Nanobody design against a Terasakiella DUF3305 protein

The surface this nanobody covers combines a helix, neighbouring strands and the loops beside them, with exposed hydrophobic side chains bordered by polar groups. It belongs to a DUF3305 domain-containing protein from an unclassified Terasakiella, and the sequence shown may be just one domain. All structures and effects here come from computation, and none has been confirmed by experiment.

Target sequence: MQIQETMPLGVLVERRKIDHPWQEFAWHVFGVLPGARDDADWETISMEEKQAVYLAKTMNVDLYQRETEGYKNNLESGQPAIFVVLRQGEEEDEHEVDPFLITACPYEAADYLESGEEIVEAVPMPDGVRIWVENFVREHHVEQKFKKRRLRRQEDGLARRIPVRGGRA

Starting nanobody (VHH): QVQLVESGGGLVQPGGSLRLSCVDSRSSSILDTYNWYRQAPGKERELVAALLSSGVPIYADSVKGRFTISRDNAKNTVYLQMRDLKPEDTAVYYCNLRDGRTGLPGPWGQGTQVTVSS

Predicted structure:
Amino acid sequence: MQIQETMPLGVLVERRKIDHPWQEFAWHVFGVLPGARDDADWETISMEEKQAVYLAKTMNVDLYQRETEGYKNNLESGQPAIFVVLRQGEEEDEHEVDPFLITACPYEAADYLESGEEIVEAVPMPDGVRIWVENFVREHHVEQKFKKRRLRRQEDGLARRIPVRGGRA
Amino acid sequence: QVQLVESGGGLVQPGGSLRLSCVDSRSSSILDTYNWYRQAPGKERELVAALLSSGVPIYADSVKGRFTISRDNAKNTVYLQMRDLKPEDTAVYYCNLRDGRTGLPGPWGQGTQVTVSS
């Protein structure tokens, strides 16, 4: 059975003025914010002549047991990250981008690079999130190893020494 | 004005290794994202690996643990180190960039052929 855990994170988005003939602004993911309001909707955090930062929305990072290899890869990379996918905003919106997905899994993020139409960026994983992801991986990742095991002799009146999956799942 | 030139392809036996290079002829920005795609005959182009502007790499599931993307800023070169190559890795490999200042996709390179056969 796959296990799901969830943590809300605010998505901070930067708009920066650029010198380009067809495009006045460039958009980037600025960061993620634990503890952001659930109903955040493009709140201005700062506004300067060439740079604006918004709290665009609060989104869930979900953890799945099937993705623990990805989470482990991320954590071991030396740059633990949260991946954020931005897509084109709707025509009536002032904001040209729309945060569509956040994930701790680099493989899930890679799926959104296939079209070349979405922006995928990585921001530092906040320490509280890193600890949460580490705990999830520790509790749930080991099950793949034990699918390969031939059962040891175990079925004598006690085969009986089958490894317990609790701490080894 | 922007040109990306791929090289390093070739014929290799299963289990072998190759390192592809992508040379970016322009003044590069550390904000750029670099991607490697591949296209096998009769198939759609698919992502292989990306190096995000943050320096964080992303890999397709089919190549995870076997391929490594990296960048040498002094040489304006992005590499794709391929190990444990399999026949299904046979394709033309292309590099592409996304301009970090504008967010717009940049040009495609011409491609380099990788053939994995016994």

Numbering runs sequentially along each chain and follows no antibody scheme. At the start, the binder's framework and CDR2 cover target Phe83 and the helix carrying Ala110 and Leu113, while CDR3 reaches toward target His20, His28 and Gly116. Each candidate is compared with the baseline, the best design so far. Substitutions are always in the binder.

L52G removes a CDR2 leucine that rests against target Phe83, Glu121 and Ala122. With L52G present, the binder's hold is predicted to loosen. No reliable binding pose emerges, probably because glycine leaves the hydrophobic surface around Phe83 uncovered.

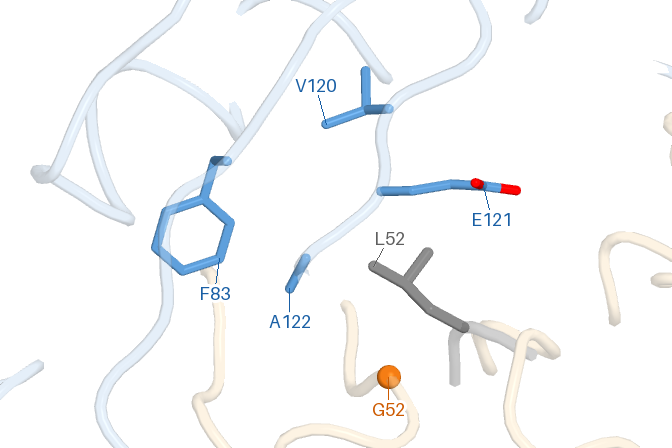
L52G near target Phe83, Val120, Glu121 and Ala122, with the old side chain gray, the new one orange and target residues blue. In every panel, a dashed line is a polar contact in that particular model; the description keeps to bonds found in a majority of the models.

L31R replaces a CDR1 leucine that has no consistent contact with the target. In the prediction, the substitution seems to hurt binding. The model cannot place this candidate with confidence, and no lost contact explains why. The leucine may help support the binder's own loops.

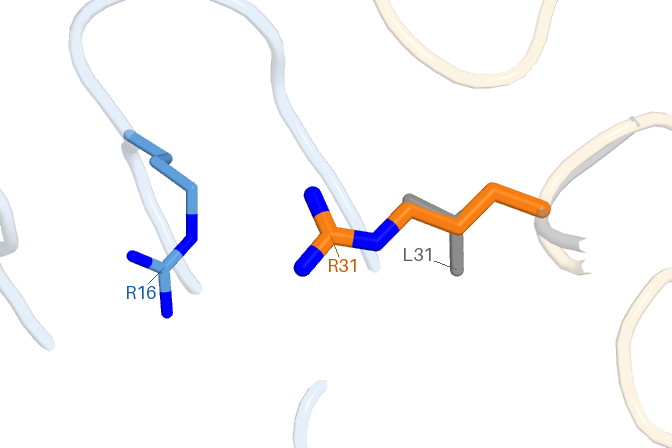
L31R overlaid on the earlier pose, with target Arg16.

A50H changes a CDR2 alanine that just grazes target Leu113. The model says A50H weakens the interface. The pose becomes uncertain, which suggests that a bulky, polar ring fits poorly beside that leucine.

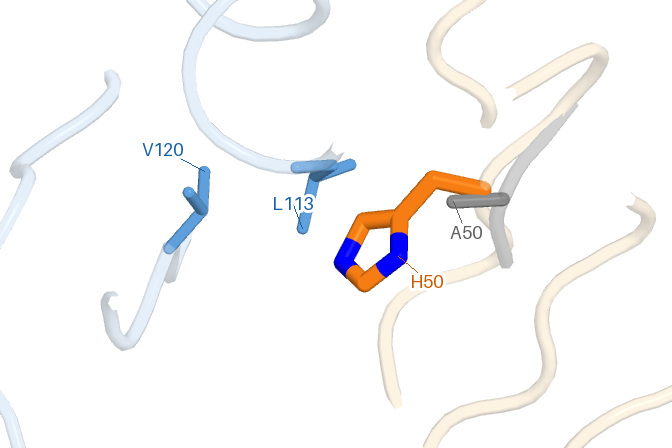
A50H overlaid on the earlier pose, with target Leu113 and Val120.

R101N shortens a CDR3 arginine in marginal contact with target Ile18 and Ala26. Provided R101N is present, the hold is expected to slacken. No dependable pose results. Arginine's reach or charge may matter, though such faint contacts say little about the cause.

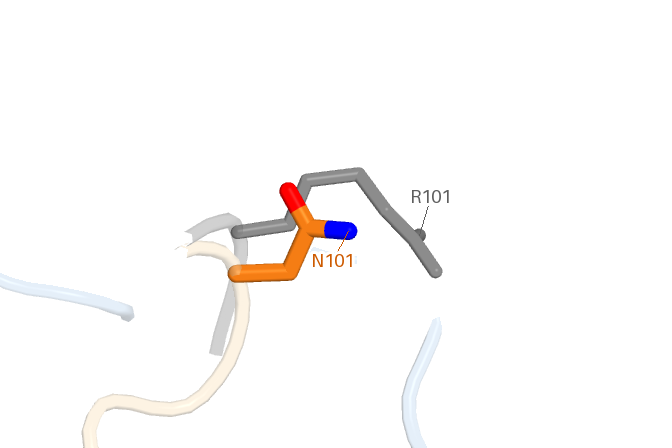
R101N, with no target residue close enough to draw.

G55Q adds a side chain to a CDR2 glycine that brushes target Gln79. The computed verdict is that it seems to harm binding. The complex is left poorly defined, perhaps because the loop needs a backbone shape that glycine adopts more easily.

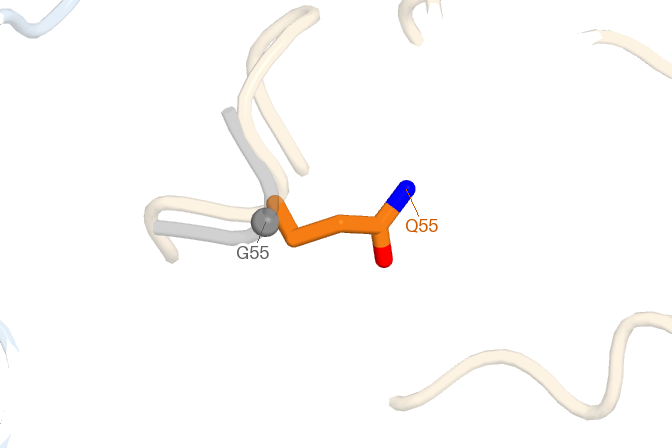
G55Q overlaid on the earlier pose, with no target residue close enough to draw.

G103N alters a CDR3 glycine with no steady target contact. The model says G103N greatly strengthens the interface. The asparagine hydrogen bonds to the target's Trp27 backbone, His28 and Glu121, and lies against His28 and Ile119. Binder Arg98 also gains a bond to the target's Glu118 backbone. A short amide, able both to donate and to accept hydrogen bonds, appears well suited to bridging these strands. This candidate becomes the baseline.

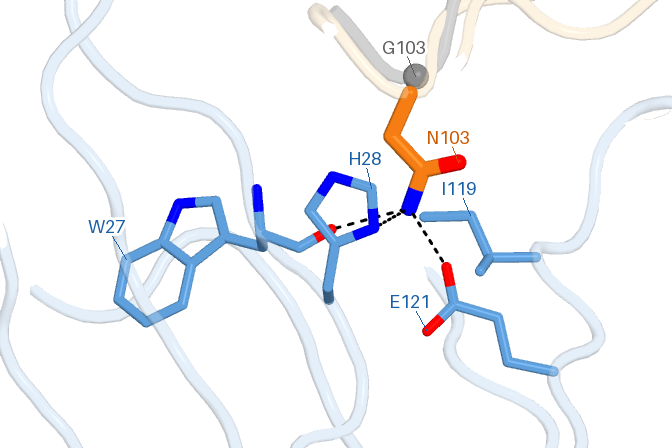
G103N with target Trp27, His28, Ile119 and Glu121.

R101H replaces Arg101, which in the new baseline hydrogen bonds to the target's Asp19 backbone. With R101H, the predicted grip stays about the same. Histidine trades that bond for packing on target Ile18, while binder Thr102 loses contact with Ile18 and binder Asn103 loses its bond to target His28. The new packing may offset these losses. The baseline keeps arginine.

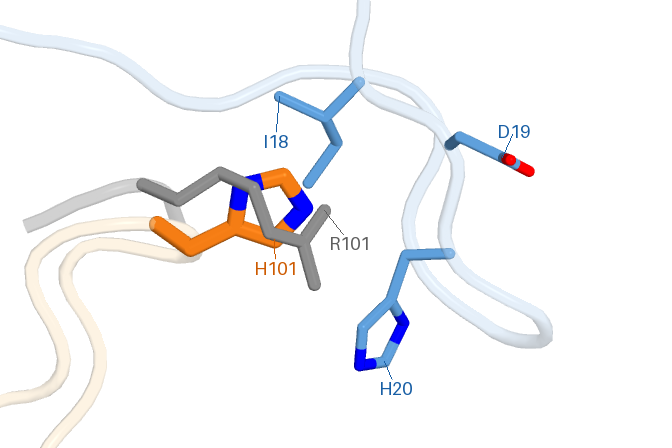
R101H with target Ile18, Asp19 and His20.

T102L changes a CDR3 threonine that nestles against target Ile18 and His20 and bonds through its backbone to target Gln23. The prediction is that it badly hurts binding. No credible pose remains. Leucine is larger and lacks threonine's hydroxyl and branching next to the backbone, so it may crowd the site or reshape the loop.

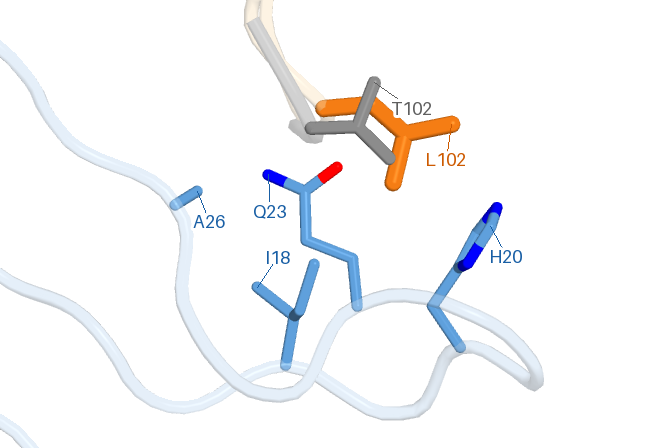
T102L with target Ile18, His20, Gln23 and Ala26.

R101I puts a branched hydrophobic residue in place of the arginine bonded to target Asp19. According to the model, R101I weakens the interface. Isoleucine leans on target Ile18 and forfeits the Asp19 bond. Binder Lys64 gains a hydrogen bond to target Tyr107, and Asn103 loses its bond to His28. Histidine gives up the same bonds without penalty, so their loss alone is an incomplete explanation.

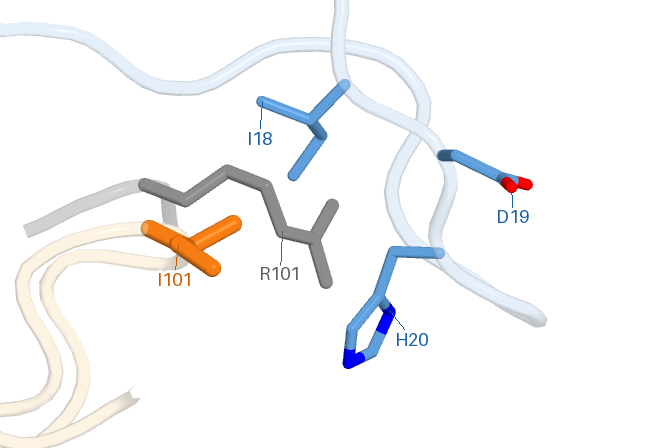
R101I with target Ile18, Asp19 and His20.

I58M replaces a CDR2 isoleucine seated against target Phe83, Ala110 and Leu113. With methionine there, the hold is predicted to loosen sharply. It keeps those partners and also reaches target Ala109 and Val120, while binder Arg98 loses its bond to target Glu118. Wider contact need not mean a better fit: the stiffer, branched isoleucine may match this patch more closely.

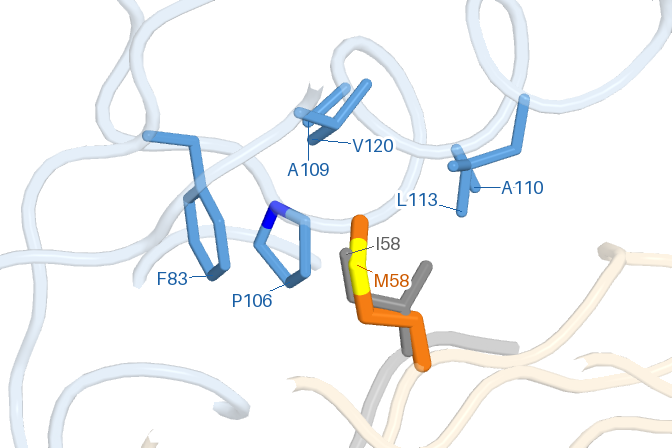
I58M with target Phe83, Pro106, Ala109, Ala110, Leu113 and Val120.

Y59M changes a CDR2 tyrosine that skims target Tyr107 and Ala110. In the prediction, it seems not to matter for binding. Methionine only brushes Tyr107, and the bond from Asn103 to His28 disappears. The position is probably too peripheral for the ring to contribute much, and the baseline is unchanged.

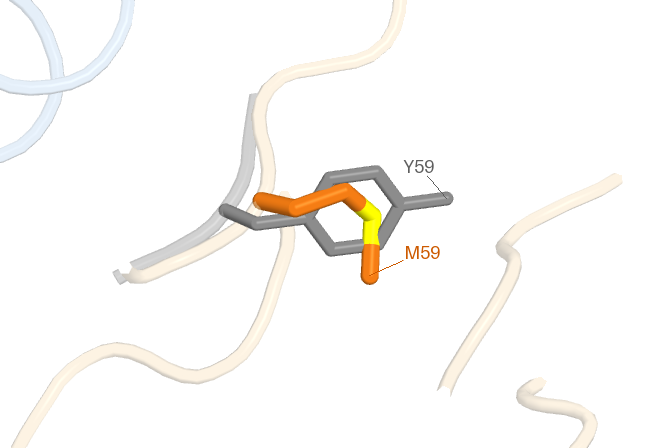
Y59M, with no target residue close enough to draw.

P105Q replaces a CDR3 proline lying at the edge of contact with target Gly116. The model says P105Q makes the interface weaker. Glutamine sits more fully against Gly116, so the contacts do not account for the result. Proline may help by stiffening the loop.

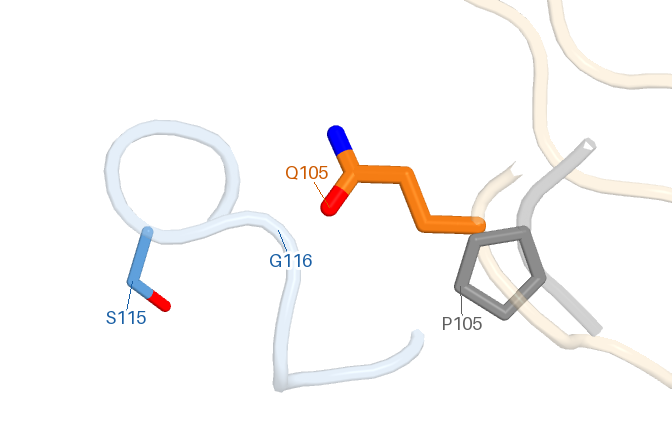
P105Q with target Ser115 and Gly116.

R101F exchanges the arginine that reaches the target's Asp19 backbone for an aromatic residue. Provided R101F is present, the modelled hold loosens. Phenylalanine lies on target Ile18, and both the Asp19 bond and the bond from Asn103 to His28 are lost. Together with isoleucine and histidine, this suggests that purely hydrophobic packing is insufficient here. The earlier asparagine result hints that polarity alone is insufficient too.

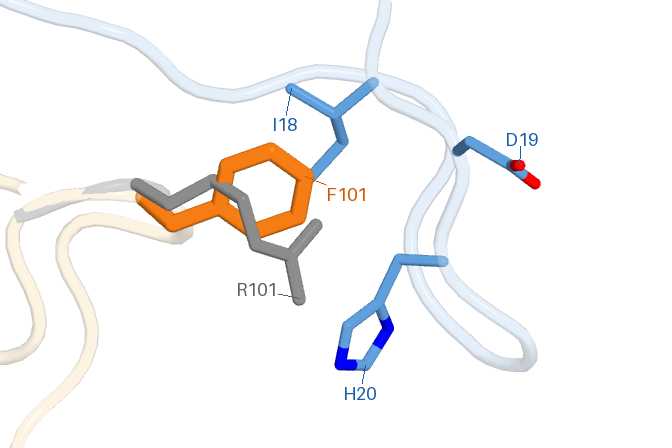
R101F with target Ile18, Asp19 and His20.

T102K puts a long, charged side chain where threonine meets target Ile18, His20 and Gln23. The computed result is that it severely hurts binding. As with leucine, the model finds no convincing pose. Since both a hydrophobic and a charged replacement fare poorly, threonine's compact shape or hydroxyl is the likely requirement.

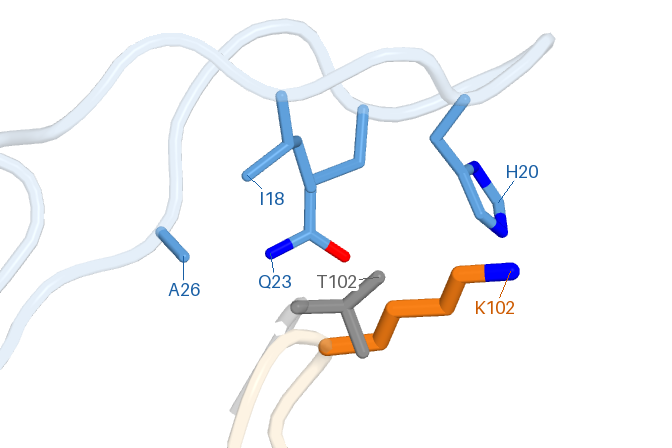
T102K with target Ile18, His20, Gln23 and Ala26.

S54G trims a CDR2 serine that lightly touches target Gln79 and Ala122. The model says S54G strengthens the interface. Glycine merely grazes Gln79, but binder Leu52 shifts its packing from target Ala122 to Val120. A more flexible turn may let that leucine settle better into the hydrophobic patch. Asn103 loses its hydrogen bond to His28, which therefore appears dispensable. S54G joins G103N in the baseline.

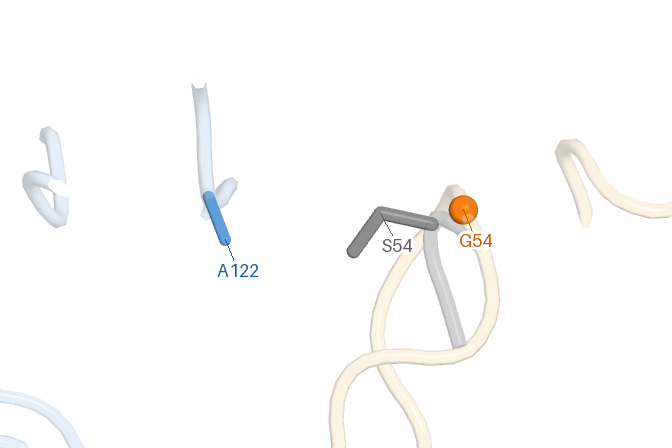
S54G with target Ala122.

N103G removes the asparagine that bonds to the target's Trp27 backbone and Glu121 and rests against His28 and Ile119. Without it, the hold is predicted to become far looser. Glycine only just reaches target Ala26, and new packing of binder Leu47 on target Glu114 does not compensate. The reversal supports the view that the asparagine's contacts matter with Gly54 present as well.

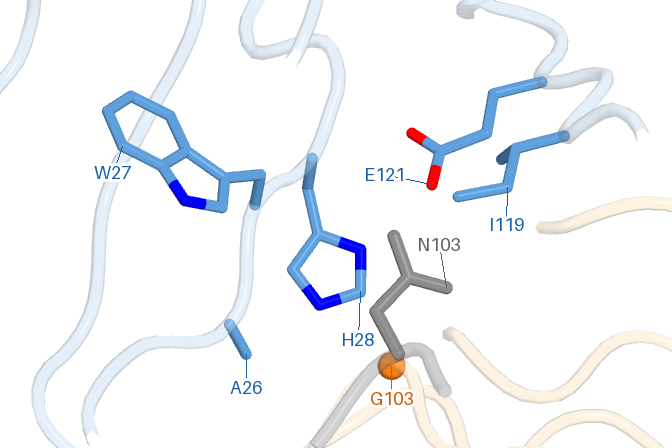
N103G with target Ala26, Trp27, His28, Ile119 and Glu121.

R98I replaces a CDR3 arginine that hydrogen bonds to the target's Gly116 backbone. In the prediction, it seems to do great harm to binding. The candidate has no trustworthy pose. An isoleucine side chain cannot donate that bond, and it lacks a positive charge to complement nearby target Glu117 and Glu118, either of which could explain the drop.

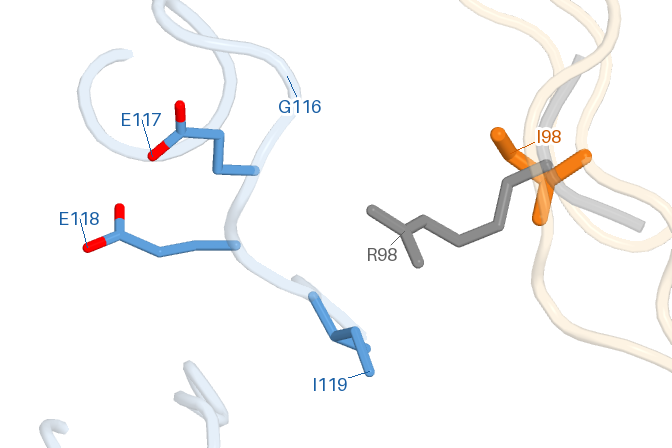
R98I overlaid on the earlier pose, with target Gly116, Glu117, Glu118 and Ile119.

R98L swaps the same arginine, bonded to target Gly116, for leucine. The model says R98L weakens the interface greatly. The pose is again unresolved. Moving the side chain's branch point does not help, so this acidic loop probably calls for arginine's reach, charge or hydrogen bonding.

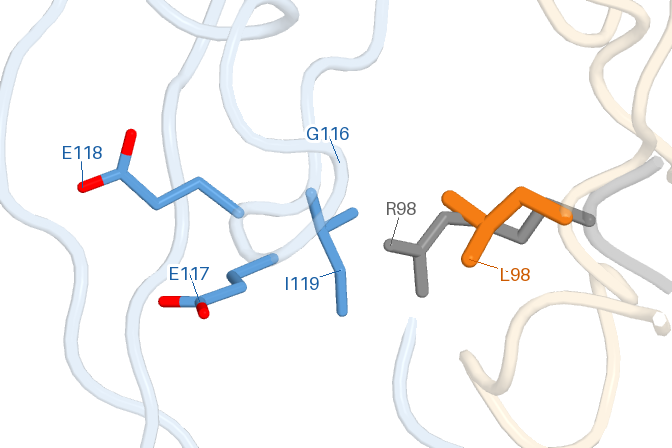
R98L overlaid on the earlier pose, with target Gly116, Glu117, Glu118 and Ile119.

The best design overall is S54G/G103N. It is predicted to bind far better than the starting nanobody, and its interface is modelled with confidence.

Final sequence: QVQLVESGGGLVQPGGSLRLSCVDSRSSSILDTYNWYRQAPGKERELVAALLSGGVPIYADSVKGRFTISRDNAKNTVYLQMRDLKPEDTAVYYCNLRDGRTNLPGPWGQGTQVTVSS

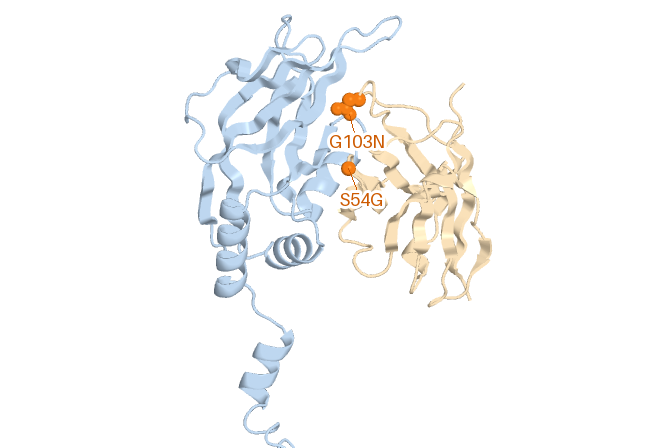
The final complex, with the target pale blue, the binder pale orange and the positions changed by S54G/G103N as orange spheres.

The predictions favor a binder that pairs close hydrophobic packing from CDR2 with well-placed hydrogen bonds from CDR3. The target patch around Phe83, Ala110, Leu113 and Val120 prefers leucine at binder position 52 and isoleucine at 58, with small residues nearby: Ala50, Gly54 and Gly55. The framework adds contacts that no substitution probes, with binder Tyr37 and Leu47 on the target helix and Lys64 in a salt bridge with target Glu69.

In CDR3, the predictions favor asparagine at 103 to link target Trp27 and Glu121, arginine at 98 for the Gly116 backbone, and compact threonine at 102 against His20 and Gln23. Position 101 accepts arginine or histidine. Binder Leu31 and Pro105 are worth keeping despite little direct contact, while position 59 tolerates methionine. The changes to avoid are stripping the side chain from 52 or 103, adding bulk at 50, 55 or 102, placing hydrophobic residues at 98 or 101, and lengthening 58 to methionine.